Side-chain preferences of a minibinder against a bacterial protein-glutamate O-methyltransferase

The target is a bacterial protein-glutamate O-methyltransferase, or possibly one domain of it, with the sequence: MVERLVLRRKEFTLLQAYIYQHIGISLGDHKIYLVQARLAKRVKQLGLSSFGAYYDYLVADKKRGELEYLSSLISTNVTSFFREAKQWEFLKRELPSIIERSGGKLRIWSAACSSGEEPYSIAMFLMEHLPNYTQYDIKILATDVSSKVLKIAMNGLYSQKAIFSLNEVYLRKYFSTEIVEGEAFYRIRDAVKQRILFREFNLVTGDYSLFDAKALNIIFCRNVMIYFDKSTQSALVDRFYTILPKNGYLFIGSSEALTDMKKDFRSKSASIYQKA

Its binding site is a mostly helical surface with adjoining loops, against which a 93-residue minibinder lays two helices. The starting design is: MEELRREIRRLAALKKGLIAAIFTVRDARDTLFDAFKAVQASPNGTREQLEAMRKQQRGLDAIKEDLEAKLDIAEIKLYDAEEELERLEAAAQ

Folding the sequences together gives this model.
Amino acid sequence: MVERLVLRRKEFTLLQAYIYQHIGISLGDHKIYLVQARLAKRVKQLGLSSFGAYYDYLVADKKRGELEYLSSLISTNVTSFFREAKQWEFLKRELPSIIERSGGKLRIWSAACSSGEEPYSIAMFLMEHLPNYTQYDIKILATDVSSKVLKIAMNGLYSQKAIFSLNEVYLRKYFSTEIVEGEAFYRIRDAVKQRILFREFNLVTGDYSLFDAKALNIIFCRNVMIYFDKSTQSALVDRFYTILPKNGYLFIGSSEALTDMKKDFRSKSASIYQKA
Amino acid sequence: MEELRREIRRLAALKKGLIAAIFTVRDARDTLFDAFKAVQASPNGTREQLEAMRKQQRGLDAIKEDLEAKLDIAEIKLYDAEEELERLEAAAQ
């Protein structure tokens, strides 16, 4: 009988520290069961007998390929097109003011873009709701810490399950259908990709000198900050504040209640903030 | 210190209930997806049926998002409360 893999407290502590050091995510101690459930399959796939052996494998992997895989597992693992529907309704209402204030130059950052649903949702949203979209100078920066997931995002090929909830109009307009081994897959059209730049960037350790002050009109940093401790969250919000112009927007996940938002942000809802 | 331990127990119970609810919704979403594929493959399947199922999925997605938001809030509060208790216990040494 194959014994069930059990993540021991000592092993969890090692993973917790390594993840914080290299990815910047502060896993709570109570997440040991969740981490066990998520990693057990990977440990078995690698032919390893324990999470301790997995830790040794992870640290010894000079190419950092396994760190990237681990990052994809422990980052927000649920993503969909047009996630957080109320935020898109808000953005639709504000879009005329946003484009007017920008002078026709719109810079948007999808700061934890994962497999690409968020930046593609941003692009499709603008194409659908901004009259004369092609006349504006629009650029979308899409970043993630994982180069593996960025390759998936850049490829832009989605299963039926991934696009299942997407409105049929969006599906018809912005995707082409491919048959792969008898199954239908959906590829995002090149027109949607045209104004998106995909880049690897670590929100915690990355070089923010690459961003000019007030350079971005909108930042999406959704469903990732809950894994950072409060000091890291505060530092990140301070950096976003510098990058945003007056009246610029910060979108966070609805689950990401920030306890110490600076007085210079106006809360438009629990998950939407505007720089004063 | 007694009040903090009570809050930790409350949050742990809330978290357990939210996880169960999320798994239930996930199972419902998977079931709906399987049904969608069956209708899509059926010669009798209609575009109207498929769009209705997409709308149902959006409803399940919204429920899942709400539950996930509540779970993340509970996990953050639980983590903070446990850290504070650990600090207070250490200081009492």

At the outset, helix 1 of the binder gathers L32, F33 and F36 around target F164 and pairs D30 with target K161. Helix 2 runs from target E168, past S165 and S255, to K31 and D29. Structures and outcomes alike are computed, so every effect on binding is a presumably sensible estimate and none is a measurement. Each variant is made from, and compared with, the best design so far, called the reference.

1. With K37H/D61F/I73V/E75D, the modelled interface deteriorates. In the reference, binder D61 hydrogen-bonds to target S165 and binder E75 forms a salt bridge with target K31, while K37 and I73 only graze target Q160 and S255, respectively. A phenylalanine side chain cannot keep that hydrogen bond, and the shorter aspartate may fall short of the lysine. The variant cannot be placed reliably on the target, however, and no single mutation can be blamed.

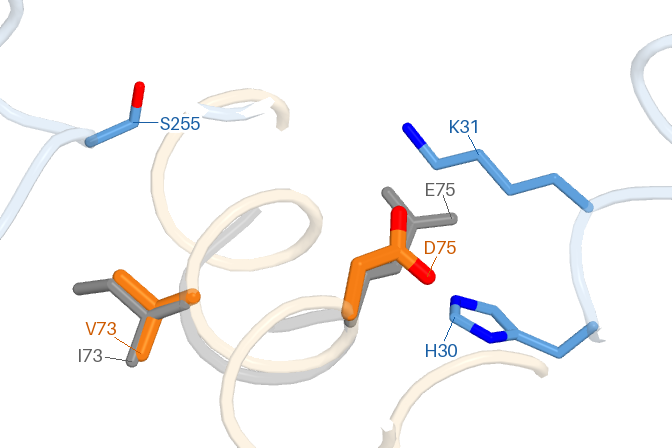
Binder E75D and I73V laid onto the reference pose, with old side chains in gray, new ones in orange and target H30, K31 and S255 in blue. Throughout, dashed lines are the polar contacts of just the one model drawn; the description keeps to bonds found in a majority of the models.

2. K37L also makes the modelled interface deteriorate. Binder K37, in helix 1, makes only glancing contact with target Q160, yet the leucine variant has no well-defined binding pose. So slight a contact does not explain the result.

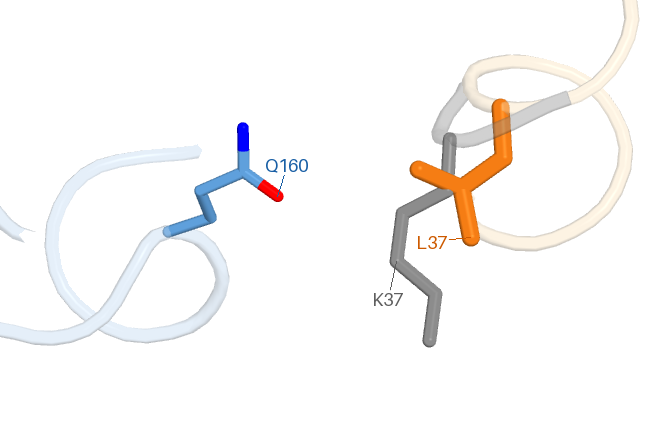
Binder K37L laid onto the reference pose beside target Q160.

3. Under D30W/F33Q, the modelled interface deteriorates. Binder D30 ordinarily forms a salt bridge with target K161, and binder F33 lies against target Q160, K161 and F164. The variant gives up both the complementary charge and the aromatic ring, and its placement becomes uncertain. Either loss could be responsible, as could the bulk of tryptophan.

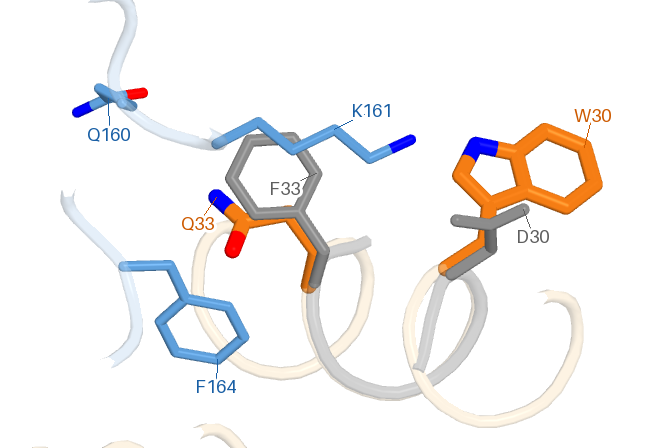
Binder D30W/F33Q superimposed on the reference pose, with target Q160, K161 and F164.

4. K15V/E51Q improves the modelled interface and becomes the reference. Binder E51, in helix 2, sits near the similarly charged target E168, whereas neutral Q51 hydrogen-bonds to that residue and rests against it. Position 15 makes no consistent contact before or after. The pose also shifts: binder R54 gains a hydrogen bond to the backbone of target I163, binder D72 a salt bridge with target K31, and binder I76 contact with target H30. Relief of repulsion is a possible cause, but the two mutations are not separated.

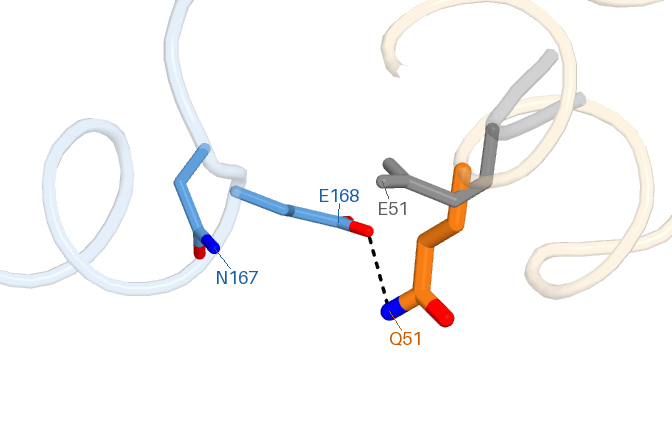
Binder E51Q beside target N167 and E168.

5. With T46S/Q57M/G59K/D61Q, the modelled interface deteriorates sharply. In the reference, binder Q57 lies against target F164 and S165, and binder D61 hydrogen-bonds to that serine. Neither T46, in the binder's loop, nor G59 touches the target consistently. The variant yields no dependable pose. Variant 1 also replaces D61, which suggests that its hydrogen bond matters, although other mutations accompany it both times.

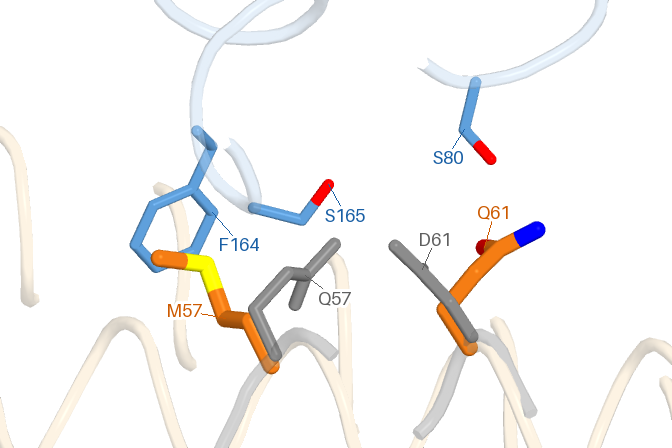
Binder Q57M and D61Q laid onto the reference pose, with target S80, F164 and S165.

6. R26E improves the modelled interface greatly and is carried forward. Binder R26, in helix 1, has no stable partner, whereas E26 forms a salt bridge with target R38. Further along the helix, binder V15, I19 and F23 now meet target Y33, L34 and A37, respectively. Turning a positive charge near the target's arginine into a negative one probably lets this hydrophobic stretch settle onto the surface.

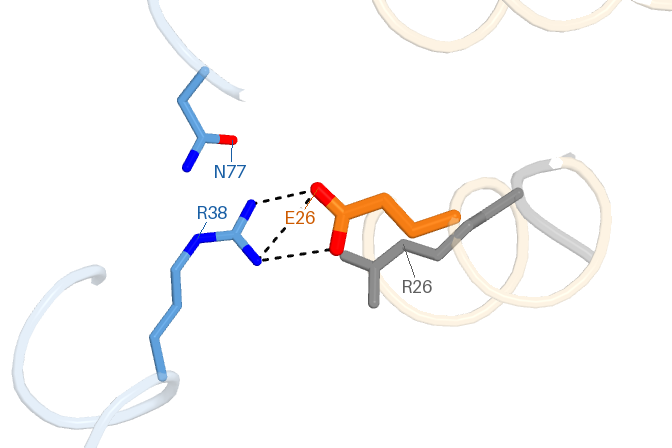
Binder R26E with target R38 and N77.

7. E83L leaves the modelled interface essentially unchanged, and the reference stands. Binder E83, late in helix 2, by now forms a salt bridge with target R9, and leucine rests against that arginine instead. Binder E82 also loses its bridge to the arginine, but E86 gains one, and binder Q51 gains packing against target E168. Neighbouring glutamates appear able to substitute for one another here.

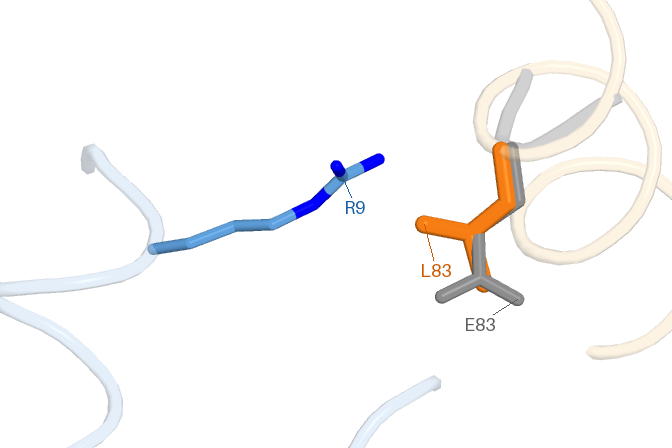
Binder E83L next to target R9.

8. Q51E/Q57N makes no appreciable difference to the modelled interface and is not retained. Binder Q51 only brushes target E168 in the present reference. The restored glutamate hydrogen-bonds to target N167 and the backbone of E168, perhaps offsetting the return of like charges. Binder N57 keeps the contact with target F164 and hydrogen-bonds to S165, so the shorter amide seems to be accommodated.

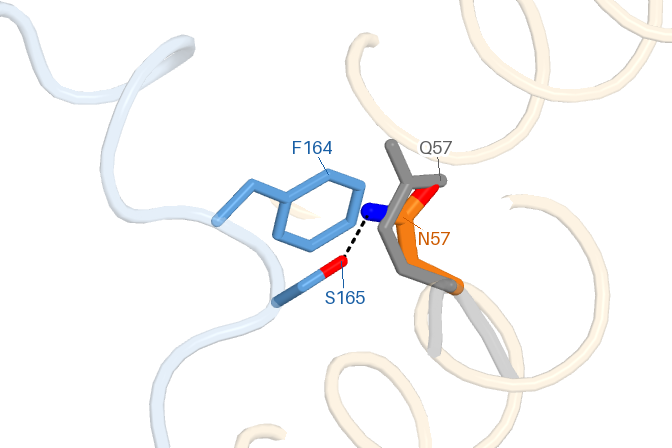
Binder Q57N with target F164 and S165.

9. With K16D/R29Q/Q51E/E83L, the modelled interface improves, and all four mutations enter the reference. Binder E51 again hydrogen-bonds to target N167 and the E168 backbone. Binder L83 lies against target R9, whose salt bridge with binder E82 gives way to one with E86. Positions 16 and 29, in helix 1, have no lasting target contact in either form. Since the contact changes resemble those of the neutral variants 7 and 8, they do not readily explain the gain. Reduced positive charge on helix 1 may help, but this is not isolated.

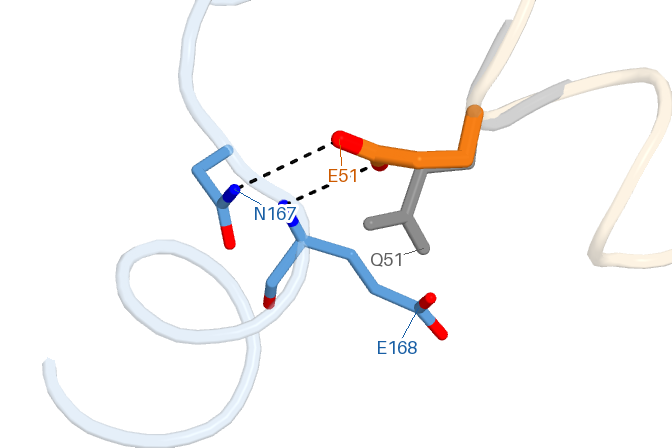
Binder Q51E with target N167 and E168.

10. I19Y/L78I causes a large deterioration of the modelled interface. Binder I19 fits against target L34 and A37; tyrosine keeps the latter contact and hydrogen-bonds to the backbone of target Y33 and L34. Binder position 78 still touches target Y33 as isoleucine. However, binder V15, L71 and E75 lose their packing against target Y33, L34 and H30, respectively. The bulky ring may wedge the surfaces apart, although the change at 78 could contribute as well.

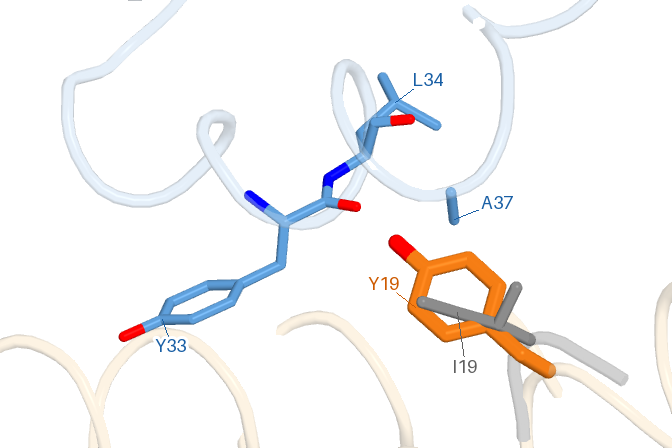
Binder I19Y with target Y33, L34 and A37.

11. Under E82W/L83Q, the modelled interface deteriorates markedly. Binder E82 both hydrogen-bonds to target Y33 and lies against it, while tryptophan, despite its size, hardly reaches it. Binder Q83 fails to keep the leucine's contact with target R9. Binder R47, E75 and Y79 also lose packing against target E168, Y33 and I32, respectively, although binder I76 gains contact with target I226. This end of helix 2 probably fits less closely, through either mutation or both.

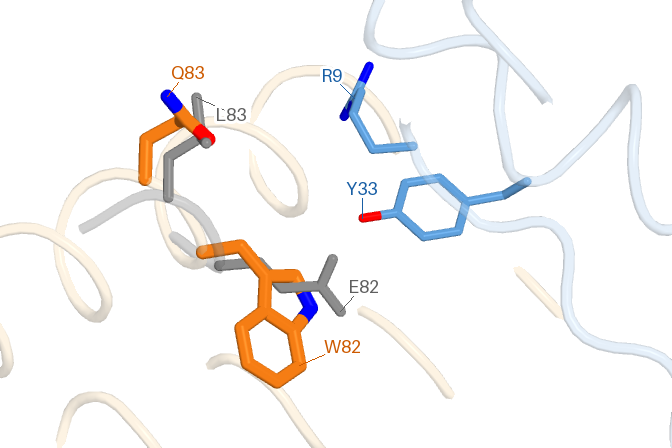
Binder E82W/L83Q with target R9 and Y33.

12. Y79E makes the modelled interface deteriorate. Binder Y79, in helix 2, spreads across target R9, D29, H30, I32 and Y33, with a backbone hydrogen bond to the last. Glutamate still touches target D29 and H30 and gains a salt bridge with R9, but brings its charge close to that of D29. Neighbouring binder residues E75, E82 and L83 also lose packing. The new ion pair appears to be a poor substitute for a broad aromatic surface.

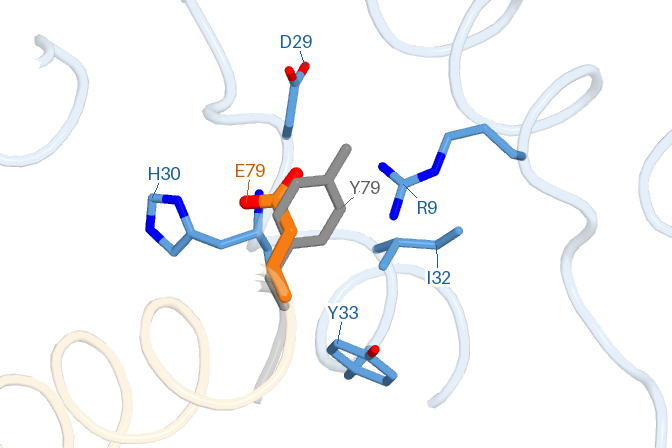
Binder Y79E among target R9, D29, H30, I32 and Y33.

13. With F36R/Q57E, the modelled interface deteriorates severely. In the reference, binder F36 and Q57 meet target F164 from different helices, and Q57 also touches target S165. No trustworthy pose emerges for the variant. Placing charged side chains against a hydrophobic ring is a likely cause, since they must shed water for little return, but the share of each mutation is unknown.

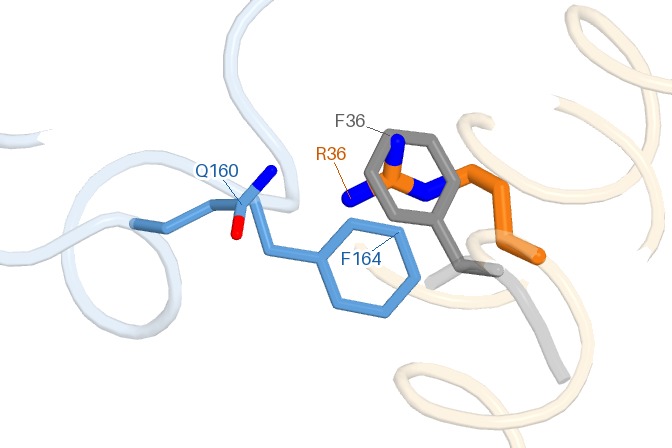
Binder F36R superimposed on the reference pose near target Q160 and F164.

14. L78I alone is enough for the modelled interface to deteriorate. Both isomers touch target Y33, but with isoleucine that tyrosine loses its packing with binder V15 and E82 and its backbone hydrogen bond with binder Y79. Branching closer to the main chain probably disturbs the fit around the ring. The decline is smaller than in variant 10, which suggests that I19Y adds a penalty of its own there.

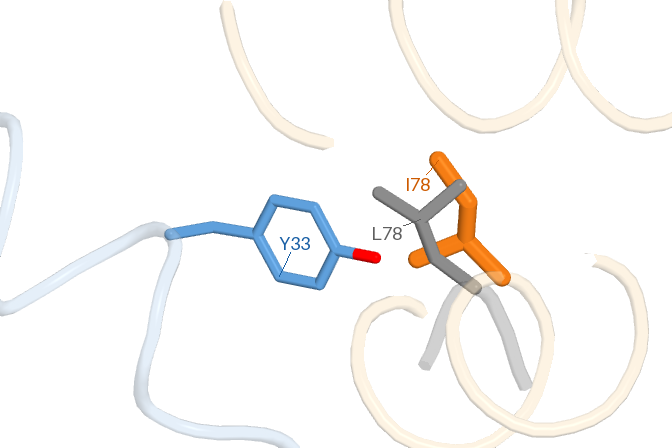
Binder L78I against target Y33.

15. After R54V, the modelled interface is much the same, and the reference is kept. Binder R54, in helix 2, lies against target F164 and hydrogen-bonds to its backbone, whereas valine touches target S165 instead. Target E168 also loses its packing with binder R47 and its backbone hydrogen bond with binder E51. These interactions seem either dispensable or balanced by the new contact.

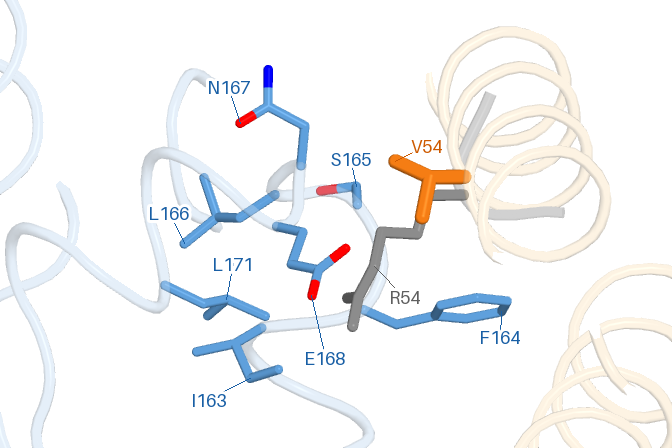
Binder R54V with target I163 to E168 and L171.

16. With I19V, the modelled interface deteriorates. Binder I19 spans target L34 and A37, while valine, one carbon smaller, reaches only L34. The distant packing of binder R47 against target E168 is lost too. Together with the tyrosine variant, this suggests a patch that is sensitive to size, with valine too small and tyrosine probably too large.

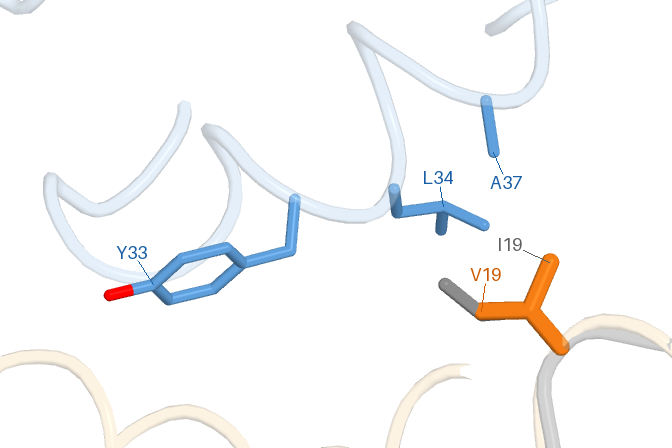
Binder I19V with target Y33, L34 and A37.

The best design overall is variant 9, which differs from the start by K15V/K16D/R26E/R29Q/E83L, position 51 having returned to glutamate. Its modelled interface is greatly improved over the start and is predicted with confidence. Its sequence is: MEELRREIRRLAALVDGLIAAIFTVEDAQDTLFDAFKAVQASPNGTREQLEAMRKQQRGLDAIKEDLEAKLDIAEIKLYDAELELERLEAAAQ

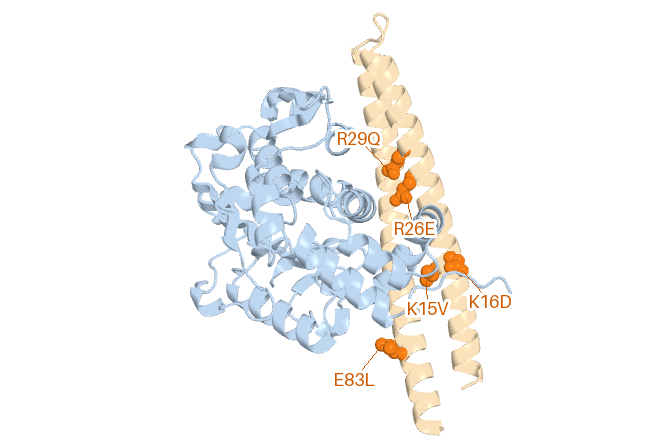
The final complex, with the target in pale blue, the binder in pale orange and side chains that differ from the start as orange spheres.

The predictions favor a binder that covers two patches, centred on target Y33 and F164. The clearest single gain comes from glutamate at binder position 26, opposite target R38, with V15, I19 and F23 lying along the adjoining hydrophobic surface. Shape matters around target Y33 and L34, where the preferred binder residues are isoleucine at 19, leucine at 78 and tyrosine at 79. Evidence from combined mutations also supports keeping binder E75 for target K31 and binder E82 for target Y33.

Around target F164, the predictions favor retaining aromatic binder residues at 33 and 36 and a neutral amide at 57, flanked by aspartates at 30 and 61 for target K161 and S165, although this too rests on combined mutations. Lysine is preferred at binder position 37 for reasons that remain unclear. There is more latitude at binder positions 51 (glutamate or glutamine), 54 (arginine or valine) and 83 (glutamate or leucine). The choices expected to weaken binding are a positive charge facing target R38, charged or polar replacements for the interface aromatics, and even small changes of size or branching in the aliphatic side chains at binder positions 19 and 78.